# An antibody Fv against a halobacterial output domain-containing protein

The binder covers a largely helical surface of its target, a halobacterial output domain-containing protein. Hydrophobic side chains, prolines and threonines share this surface with a tyrosine and several acidic residues.

Target sequence: MGEDTQASDGHGSDLTTIHFQRAYDWSATPPSIATVTALGTVTGIDPTELAIELETTLYDHVDPDALDGLVRDQKPEQVTVSFTFDRYRILFEGDELTVRSHDR

Starting design: VH: QVQLQESGPGLVKPSQTLSLTCSFSGFSLSAKYAGVGWIRQPSGKGLEWLAHIWWNDKKDYNPSLKSRLTISKDTSKNQVSLKITSVTAADTAVYFCAHYEIIYLKLSYWGQGTLVTVSS VL: DIQMTQSTSSLSASVGDRVTITCRASQSINKHLNWYQQKPGKAVKLLIYYGKNLQSGVPSRFSGSGSGTDYTLTISSLQQEDFATYFCQQSYSYSPTFGQGTKLEIK

Predicted structure:
């Protein structure tokens, strides 16, 4: 009689896959650096080759110096930053960086 | 505050191996994202990139010199070394090391340089 | 390899002048271009990265512009301490290359 009555199906969010999620100390790791290294993990491309292999740079999508300032300086953690890089969605929420697939 | 300093032999005889060391502070190659590059400048001439090494041990070499170059790091000592084999007078130059930055691929901070003369 | 050409090897100017130094790449480098200043007996200093971004601590009289194959470094009001040689450098490939340099001489 303990049959589970709640058959949860995937939500529409199953069109976007979380590829990477990590908490950071932003005073120790610049957000721009975290983005490039996270994308390296997600893509399997060496972070030092991302710009060449993808034919785009972080700067083409967001100003890296501005991103660092905005994410690093938020107090309290009331700022959420989100932008698209290539086919990915980059999200900064508090101390967390999330990289999701955005199937075009 | 990032600082780099080159050390080398000053004088090397032709056909020998030139060994250079870059000692640095203010960053670490155990941390993600940092690299160190080597650049040289013959007297009165321009700058020539030689090699660089990243925190993840990825290495790149100047293709015209690749067979003679070896770059390595000692993360615990904050040092990067460059060896150049079979030197000739054409290798006489001031040798610089520099911090290499991954976001913009820029050589952010340079050492003062060390002169190496190849002479018999 | 991507060749970087600075067509002017030497340039003379007076304090207060506006100076423009040019750099051309043998192929499009998509703004992956940096500018450096070298003074005799001093460490080389990064001035401009990614075509137009000013490195921290560099005076605002320095600016960069350009796209594709053609890039410029501008000094809006030349100062005595700006006597130096200026190099462009592409970072589009993992074989970075430098221009041959432009020596700026103060009258």
């Amino acid at each position: 009689m303990g049959e589970d009555t709640q058959a949860s199906d995937g939500h529409g969010s199953d069109l976007t896959t979380i590829h990477f999620q990590r908490a950071y100390d932003w005073s120790a790791t610049p957000p721009s650096i975290a983005t490039v290294t996270a994308l390296g993990t997600v893509t399997g491309i060496d972070p030092t080759e991302l710009a060449i292999e993808l034919e785009t740079t972080l700067y083409d999508h967001v100003d890296p110096d501005a991103l660092d300032g905005l994410v690093r300086d938020q107090k309290p953690e009331q700022v959420t930053v989100s932008f698209t890089f290539d086919r990915y969605r980059i999200l900064f929420e508090g101390d967390e960086l999330t990289v999701r697939s955005h199937d075009r | 505050q990032v600082q780099l300093q080159e050390s080398g032999p000053g004088l090397v005889k032709p056909s020998q191996t030139l060994s250079l060391t870059c000692s640095f502070s203010g960053f670490s190659l155990s941390a993600k994202y940092a690299g160190v590059g080597w650049i040289r400048q013959p007297s009165g001439k321009g700058l020539e990139w030689l090699a660089h090494i990243w925190w993840n041990d990825k290495k790149d070499y100047n293709p015209s010199l690749k067979s003679r170059l070896t770059i390595s790091k000692d993360t615990s000592k904050n040092q990067v070394s460059l060896k150049i084999t079979s030197v000739t007078a054409a290798d006489t130059a001031v040798y610089f090391c520099a911090h290499y930055e991954i976001i913009y691929l820029k050589l952010s901070y340079w050492g003062q340089g060390t002169l190496v003369t190849v002479s018999s | 390899d991507i060749q970087m050409t600075q067509s002017t090897s030497s340039l003379s100017a007076s304090v207060g002048d506006r100076v423009t130094i040019t750099c051309r790449a043998s192929q499009s480098i998509n703004k992956h271009l940096n500018w450096y200043q070298q003074k005799p007996g001093k460490a080389v200093k990064l001035l401009i990265y990614y075509g137009k971004n000013l490195q921290s601590g560099v005076p605002s009289r320095f600016s960069g512009s350009g796209s594709g194959t053609d890039y410029t470094l501008t000094i809006s009001s030349l100062q005595q301490e700006d006597f130096a040689t200026y190099f462009c450098q592409q970072s589009y490939s993992y074989s970075p290359t430098f221009g041959q340099g432009t020596k700026l001489e103060i009258k």

All structures and outcomes here are computed, and nothing has been measured. HC and LC mark the binder's heavy and light chains, each numbered sequentially rather than by an antibody scheme. Every variant is built on the running best and compared with it.

## The heavy-chain loops

The first variant puts valine in place of HC Glu101, a CDR-H3 residue with no lasting target contact. Computed binding is far weaker, and the starting design stays. The variant cannot be placed reliably on the target, so contacts offer no explanation, though the glutamate may support the loop's shape.

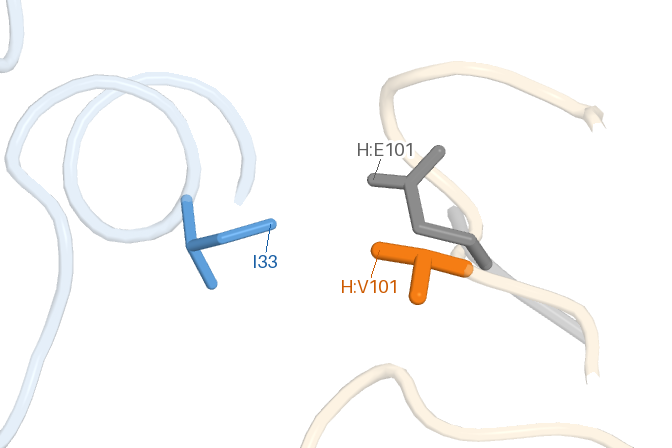
Valine (orange) in place of HC Glu101 (gray), with target Ile33 (blue). In every panel, a dashed line is a polar contact in that particular model; the text counts only contacts that most of the models share.

Next door, leucine goes in place of HC Ile102, which rests against target Pro47 and Thr48. With this swap, the binder is predicted to hold the target more tightly, and it becomes the running best. Leucine keeps Thr48 and trades Pro47 for Ile33. Moving the side chain's branch farther from the backbone may suit this hydrophobic patch.

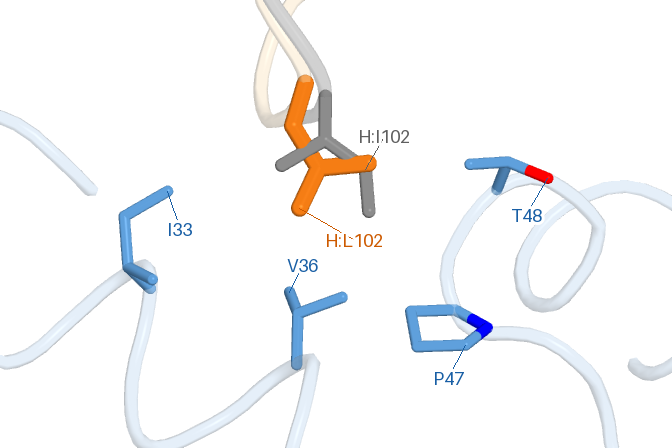
Leucine in place of HC Ile102, with target Ile33, Val36, Pro47 and Thr48.

In CDR-H1, proline goes in place of HC Lys32, which has no consistent partner on the target. The proline variant is expected to bind far worse and is dropped. Proline finds no partner either, but HC Leu102 shifts from target Ile33 to Pro47, and LC Asn53 gains a hydrogen bond to target Tyr59. A constrained backbone may disturb how the neighbouring loops sit.

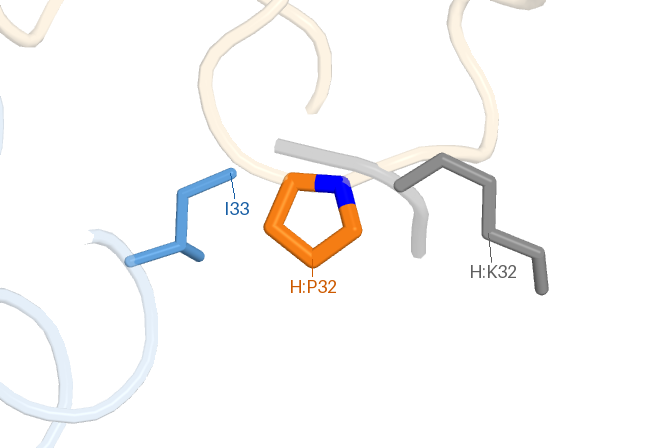
Proline in place of HC Lys32, with target Ile33.

## Around target Asp60 and Glu49

Phenylalanine goes in place of LC Tyr50, a CDR-L2 residue that lies against target Tyr59 and hydrogen-bonds to Asp60. The computation gives much weaker binding, so tyrosine stays. The ring still meets Tyr59, but the hydrogen bond is gone. In this setting, a large ring beside the aspartate seems to need its polar tip.

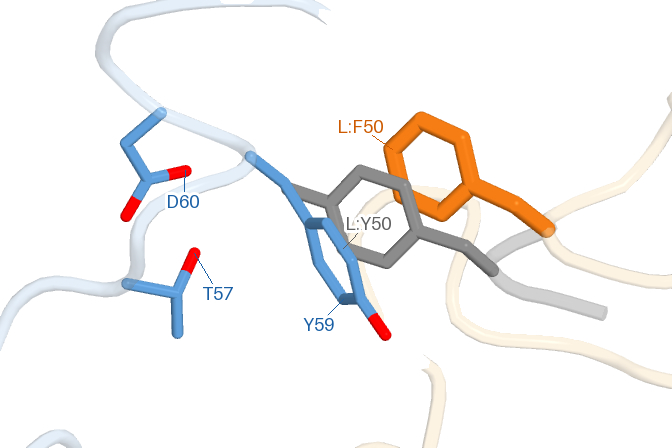
Phenylalanine in place of LC Tyr50, with target Thr57, Tyr59 and Asp60.

In CDR-H2, asparagine goes in place of HC Lys58, which lies along target Glu49 and forms a salt bridge with it. On this binder, the swap is predicted to loosen binding greatly and is set aside. No dependable bound arrangement emerges. Asparagine is shorter and uncharged, making loss of the salt bridge the likely cause.

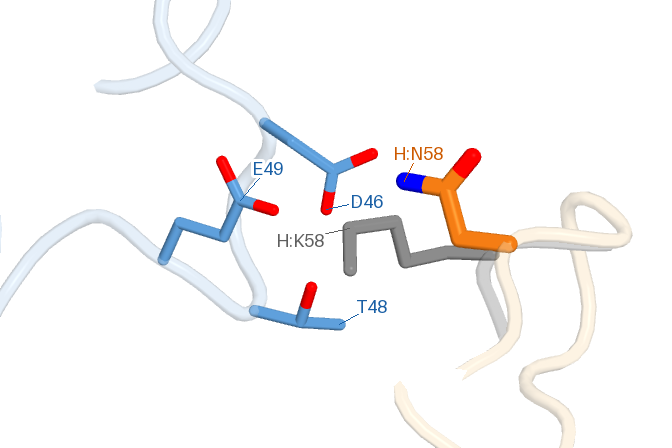
Asparagine in place of HC Lys58, laid onto the earlier design's pose, with target Asp46, Thr48 and Glu49.

## Between target Ile33 and Thr48

Valine goes in place of HC Leu102, which touches target Ile33 and Thr48. The valine variant is expected to bind far worse, and leucine remains. Its position on the target is uncertain. With one carbon fewer than leucine or isoleucine, valine is probably too short to fill the patch.

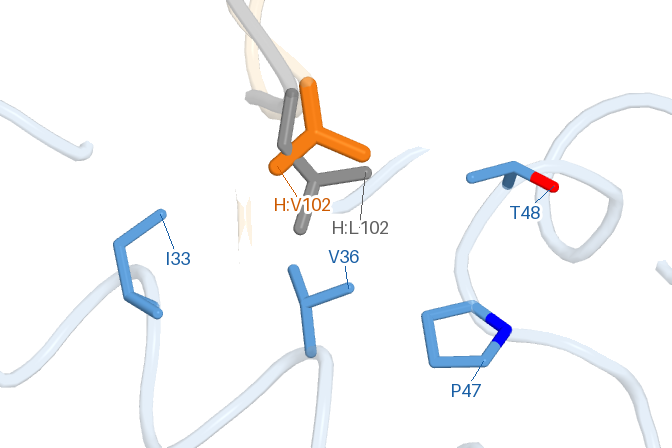
Valine in place of HC Leu102, with target Ile33, Val36, Pro47 and Thr48.

## CDR-L1 and CDR-H1

Arginine goes in place of LC His32, which sits against target Thr57. Computed binding is tighter, and the swap joins the running best. Arginine touches the same threonine, so contacts alone do not explain the gain. Its positive charge may suit the acidic surroundings, which include target Asp60.

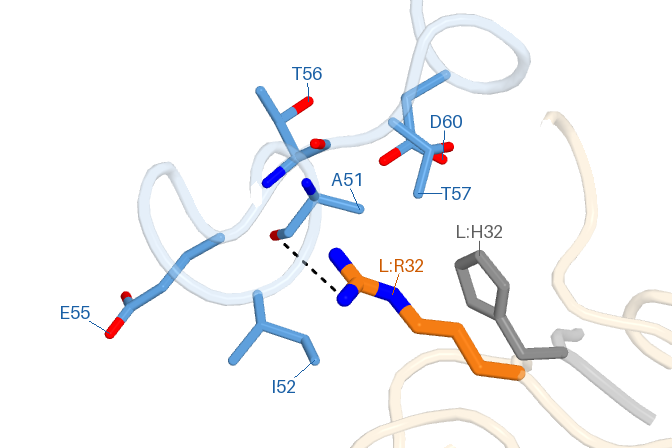
Arginine in place of LC His32, with target Ile52, Glu55, Thr57 and Asp60 among the residues drawn.

Glycine goes in place of HC Tyr33, whose side chain leans on target Ile33. With this swap, the predicted grip tightens, and glycine is carried forward. It only grazes Ile33, but HC Lys32 and HC Trp55 now reach target Thr37, and HC Leu102 adds target Pro47. Removing the ring plausibly lets the surrounding loops settle closer.

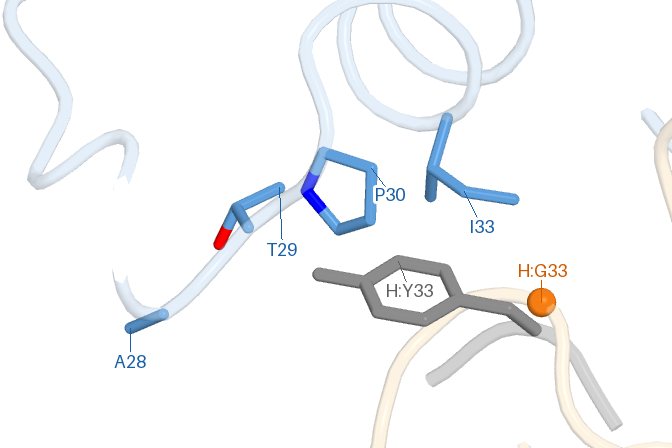
Glycine in place of HC Tyr33, with target Ala28, Thr29, Pro30 and Ile33.

Histidine returns in place of LC Arg32, which by now both touches target Thr57 and forms a salt bridge with Asp60. The histidine variant is expected to bind worse, so arginine stays. Histidine meets Thr57 and Tyr59, hydrogen-bonding to the latter. LC Asn30 gains a hydrogen bond to target Asp60, while LC Tyr50 loses one to target Thr57. The new neutral contacts apparently do not make up for the charge pair.

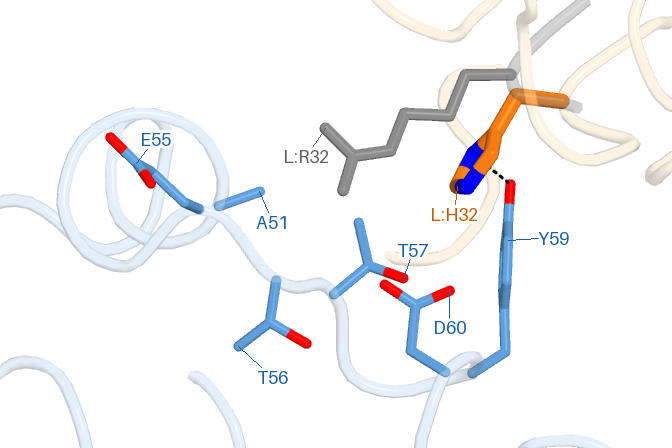
Histidine in place of LC Arg32, with target residues including Thr57, Tyr59 and Asp60.

## CDR-L2 and CDR-L3

Proline goes in place of LC Tyr50, which at this stage rests on target Tyr59 and hydrogen-bonds to Thr57. The computation gives tighter binding, making this the running best. Proline keeps the Tyr59 contact, LC Arg32 moves from target Thr57 to Tyr59, and HC Lys32 leaves target Thr37.

The contrast with phenylalanine may reflect both size and setting. With LC Arg32 now pairing with target Asp60, the hydroxyl may be dispensable, and a compact residue could leave the arginine more room.

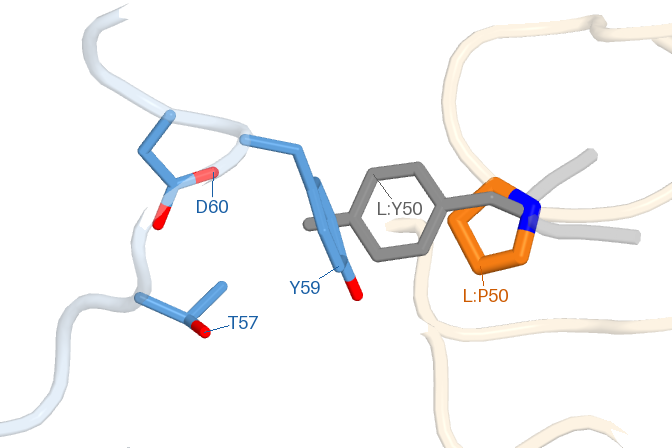
Proline in place of LC Tyr50, with target Thr57, Tyr59 and Asp60.

In CDR-L3, leucine goes in place of LC Tyr94, which contacts target Glu49 and Ile52 and hydrogen-bonds to Glu53. Here the binder is predicted to hold the target much like the running best, which is retained. Leucine preserves the packing without the hydrogen bond, suggesting that the bond adds little.

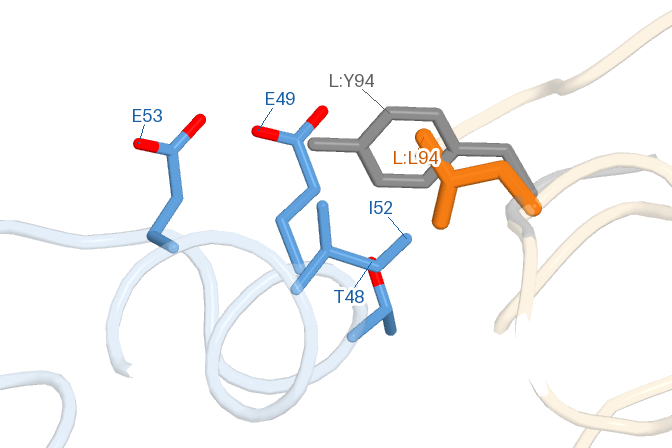
Leucine in place of LC Tyr94, with target Thr48, Glu49, Ile52 and Glu53.

Phenylalanine goes in place of LC Tyr92, which only brushes target Ile52. This variant is expected to bind about equally and is not adopted. The contact stays marginal, so the hydroxyl probably has little role at the interface.

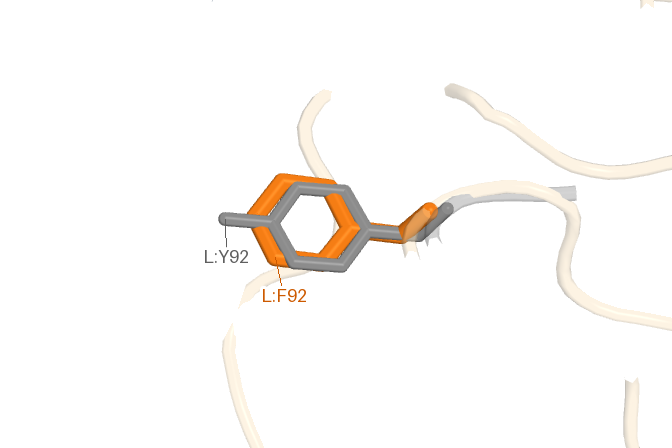
Phenylalanine in place of LC Tyr92, with no target residue close enough to be drawn.

## The surface beneath CDR-H3

Glutamine goes in place of HC Leu102, now nestled among target Ile33, Val36, Pro47 and Thr48. Computed binding is far weaker, and leucine is kept. Glutamine retains only Pro47, adding a hydrogen bond to its backbone, and HC Trp55 loses target Thr37. A polar amide appears to be a poor substitute for broad hydrophobic packing.

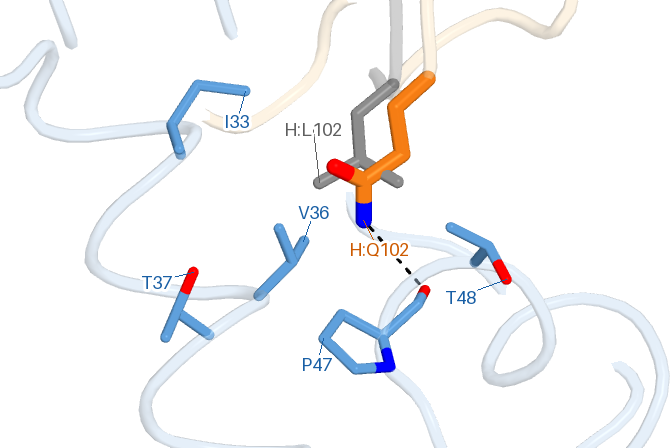
Glutamine in place of HC Leu102, with target Ile33, Val36, Thr37, Pro47 and Thr48.

Arginine goes in place of HC Tyr104, which lies against target Tyr59 and Pro64. With this swap, the modelled hold is much looser, so tyrosine stays. Arginine exchanges that packing for salt bridges with target Asp65 and Asp68. Elsewhere, HC Lys32 regains target Thr37 and LC Arg32 hydrogen-bonds to target Thr57. Pairing charges carries a cost in lost hydration, and these pairs probably cannot repay the loss of the ring.

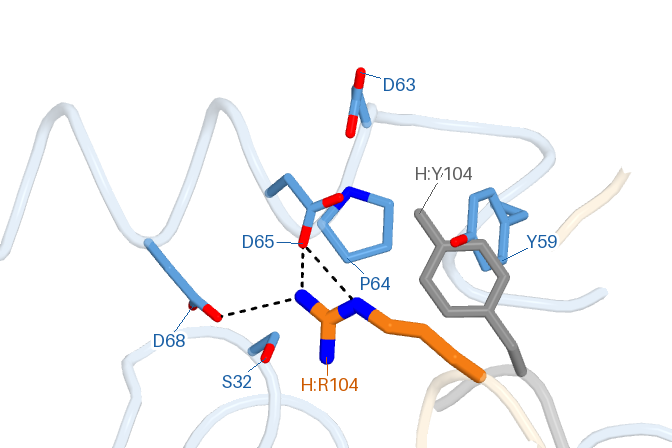
Arginine in place of HC Tyr104, with target residues including Tyr59, Pro64, Asp65 and Asp68.

Valine then goes in place of the same HC Tyr104, the partner of target Tyr59 and Pro64. The valine variant is expected to bind far worse and is dropped. Valine makes no persistent contact. LC Arg32 leaves target Tyr59 to touch and hydrogen-bond with Thr57, and LC Asn30 hydrogen-bonds to target Asp60. Hydrophobic character alone seems insufficient without the ring's reach and breadth.

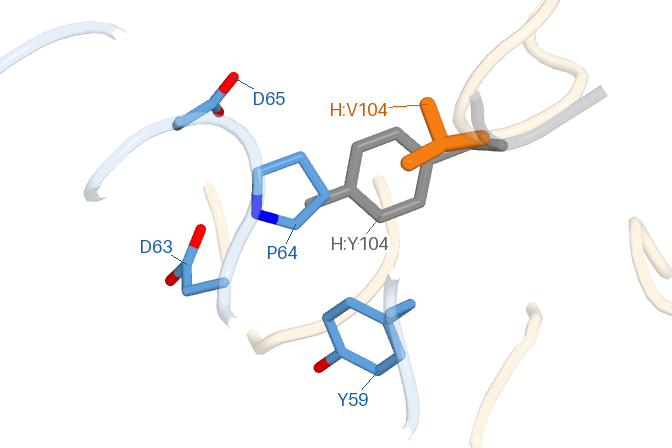
Valine in place of HC Tyr104, with target Tyr59, Asp63, Pro64 and Asp65.

## The whole interface

The best design overall has leucine in place of HC Ile102, glycine in place of HC Tyr33, arginine in place of LC His32 and proline in place of LC Tyr50. It is predicted to bind far better than the start, and its interface is modelled with confidence.

Final design: VH: QVQLQESGPGLVKPSQTLSLTCSFSGFSLSAKGAGVGWIRQPSGKGLEWLAHIWWNDKKDYNPSLKSRLTISKDTSKNQVSLKITSVTAADTAVYFCAHYELIYLKLSYWGQGTLVTVSS VL: DIQMTQSTSSLSASVGDRVTITCRASQSINKRLNWYQQKPGKAVKLLIYPGKNLQSGVPSRFSGSGSGTDYTLTISSLQQEDFATYFCQQSYSYSPTFGQGTKLEIK

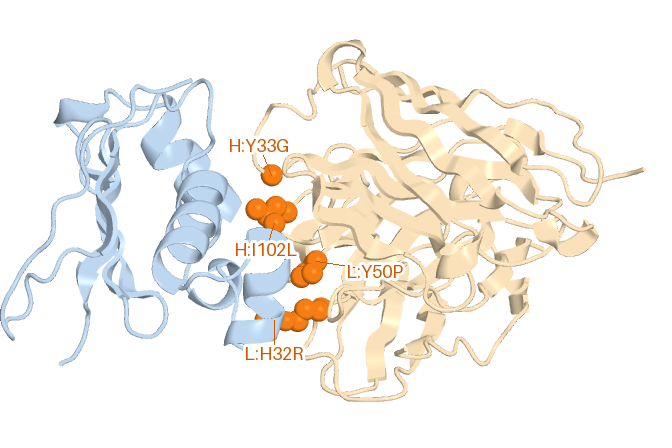
The final complex, with the target pale blue, the binder pale orange and side chains that differ from the start as orange spheres.

The predictions favor a hydrophobic centre supplied by CDR-H3. HC Leu102 spans target Ile33, Val36, Pro47 and Thr48, while the ring of HC Tyr104 covers target Tyr59 and Pro64. HC Ile103, HC Trp54 and HC Trp55 add packing, and HC Asn56 and LC Tyr49 hydrogen-bond to target Asp46 and Asp65 respectively, though no variant tests these residues.

Around that centre, they favor positive charges facing the target's acids: HC Lys58 at Glu49 and LC Arg32 at Asp60. Glycine suits HC position 33, and proline suits LC position 50 with the arginine present. LC position 94 accepts either tyrosine or leucine against target Glu49 and Ile52.

The predictions argue against a shorter or polar residue at HC position 102, trading the HC Tyr104 ring for a charge or a small side chain, and removing a partner of target Glu49 or Asp60 without supplying another. They also disfavor valine in place of HC Glu101 and proline in place of HC Lys32, so a loop residue without a lasting target contact is not necessarily free to change.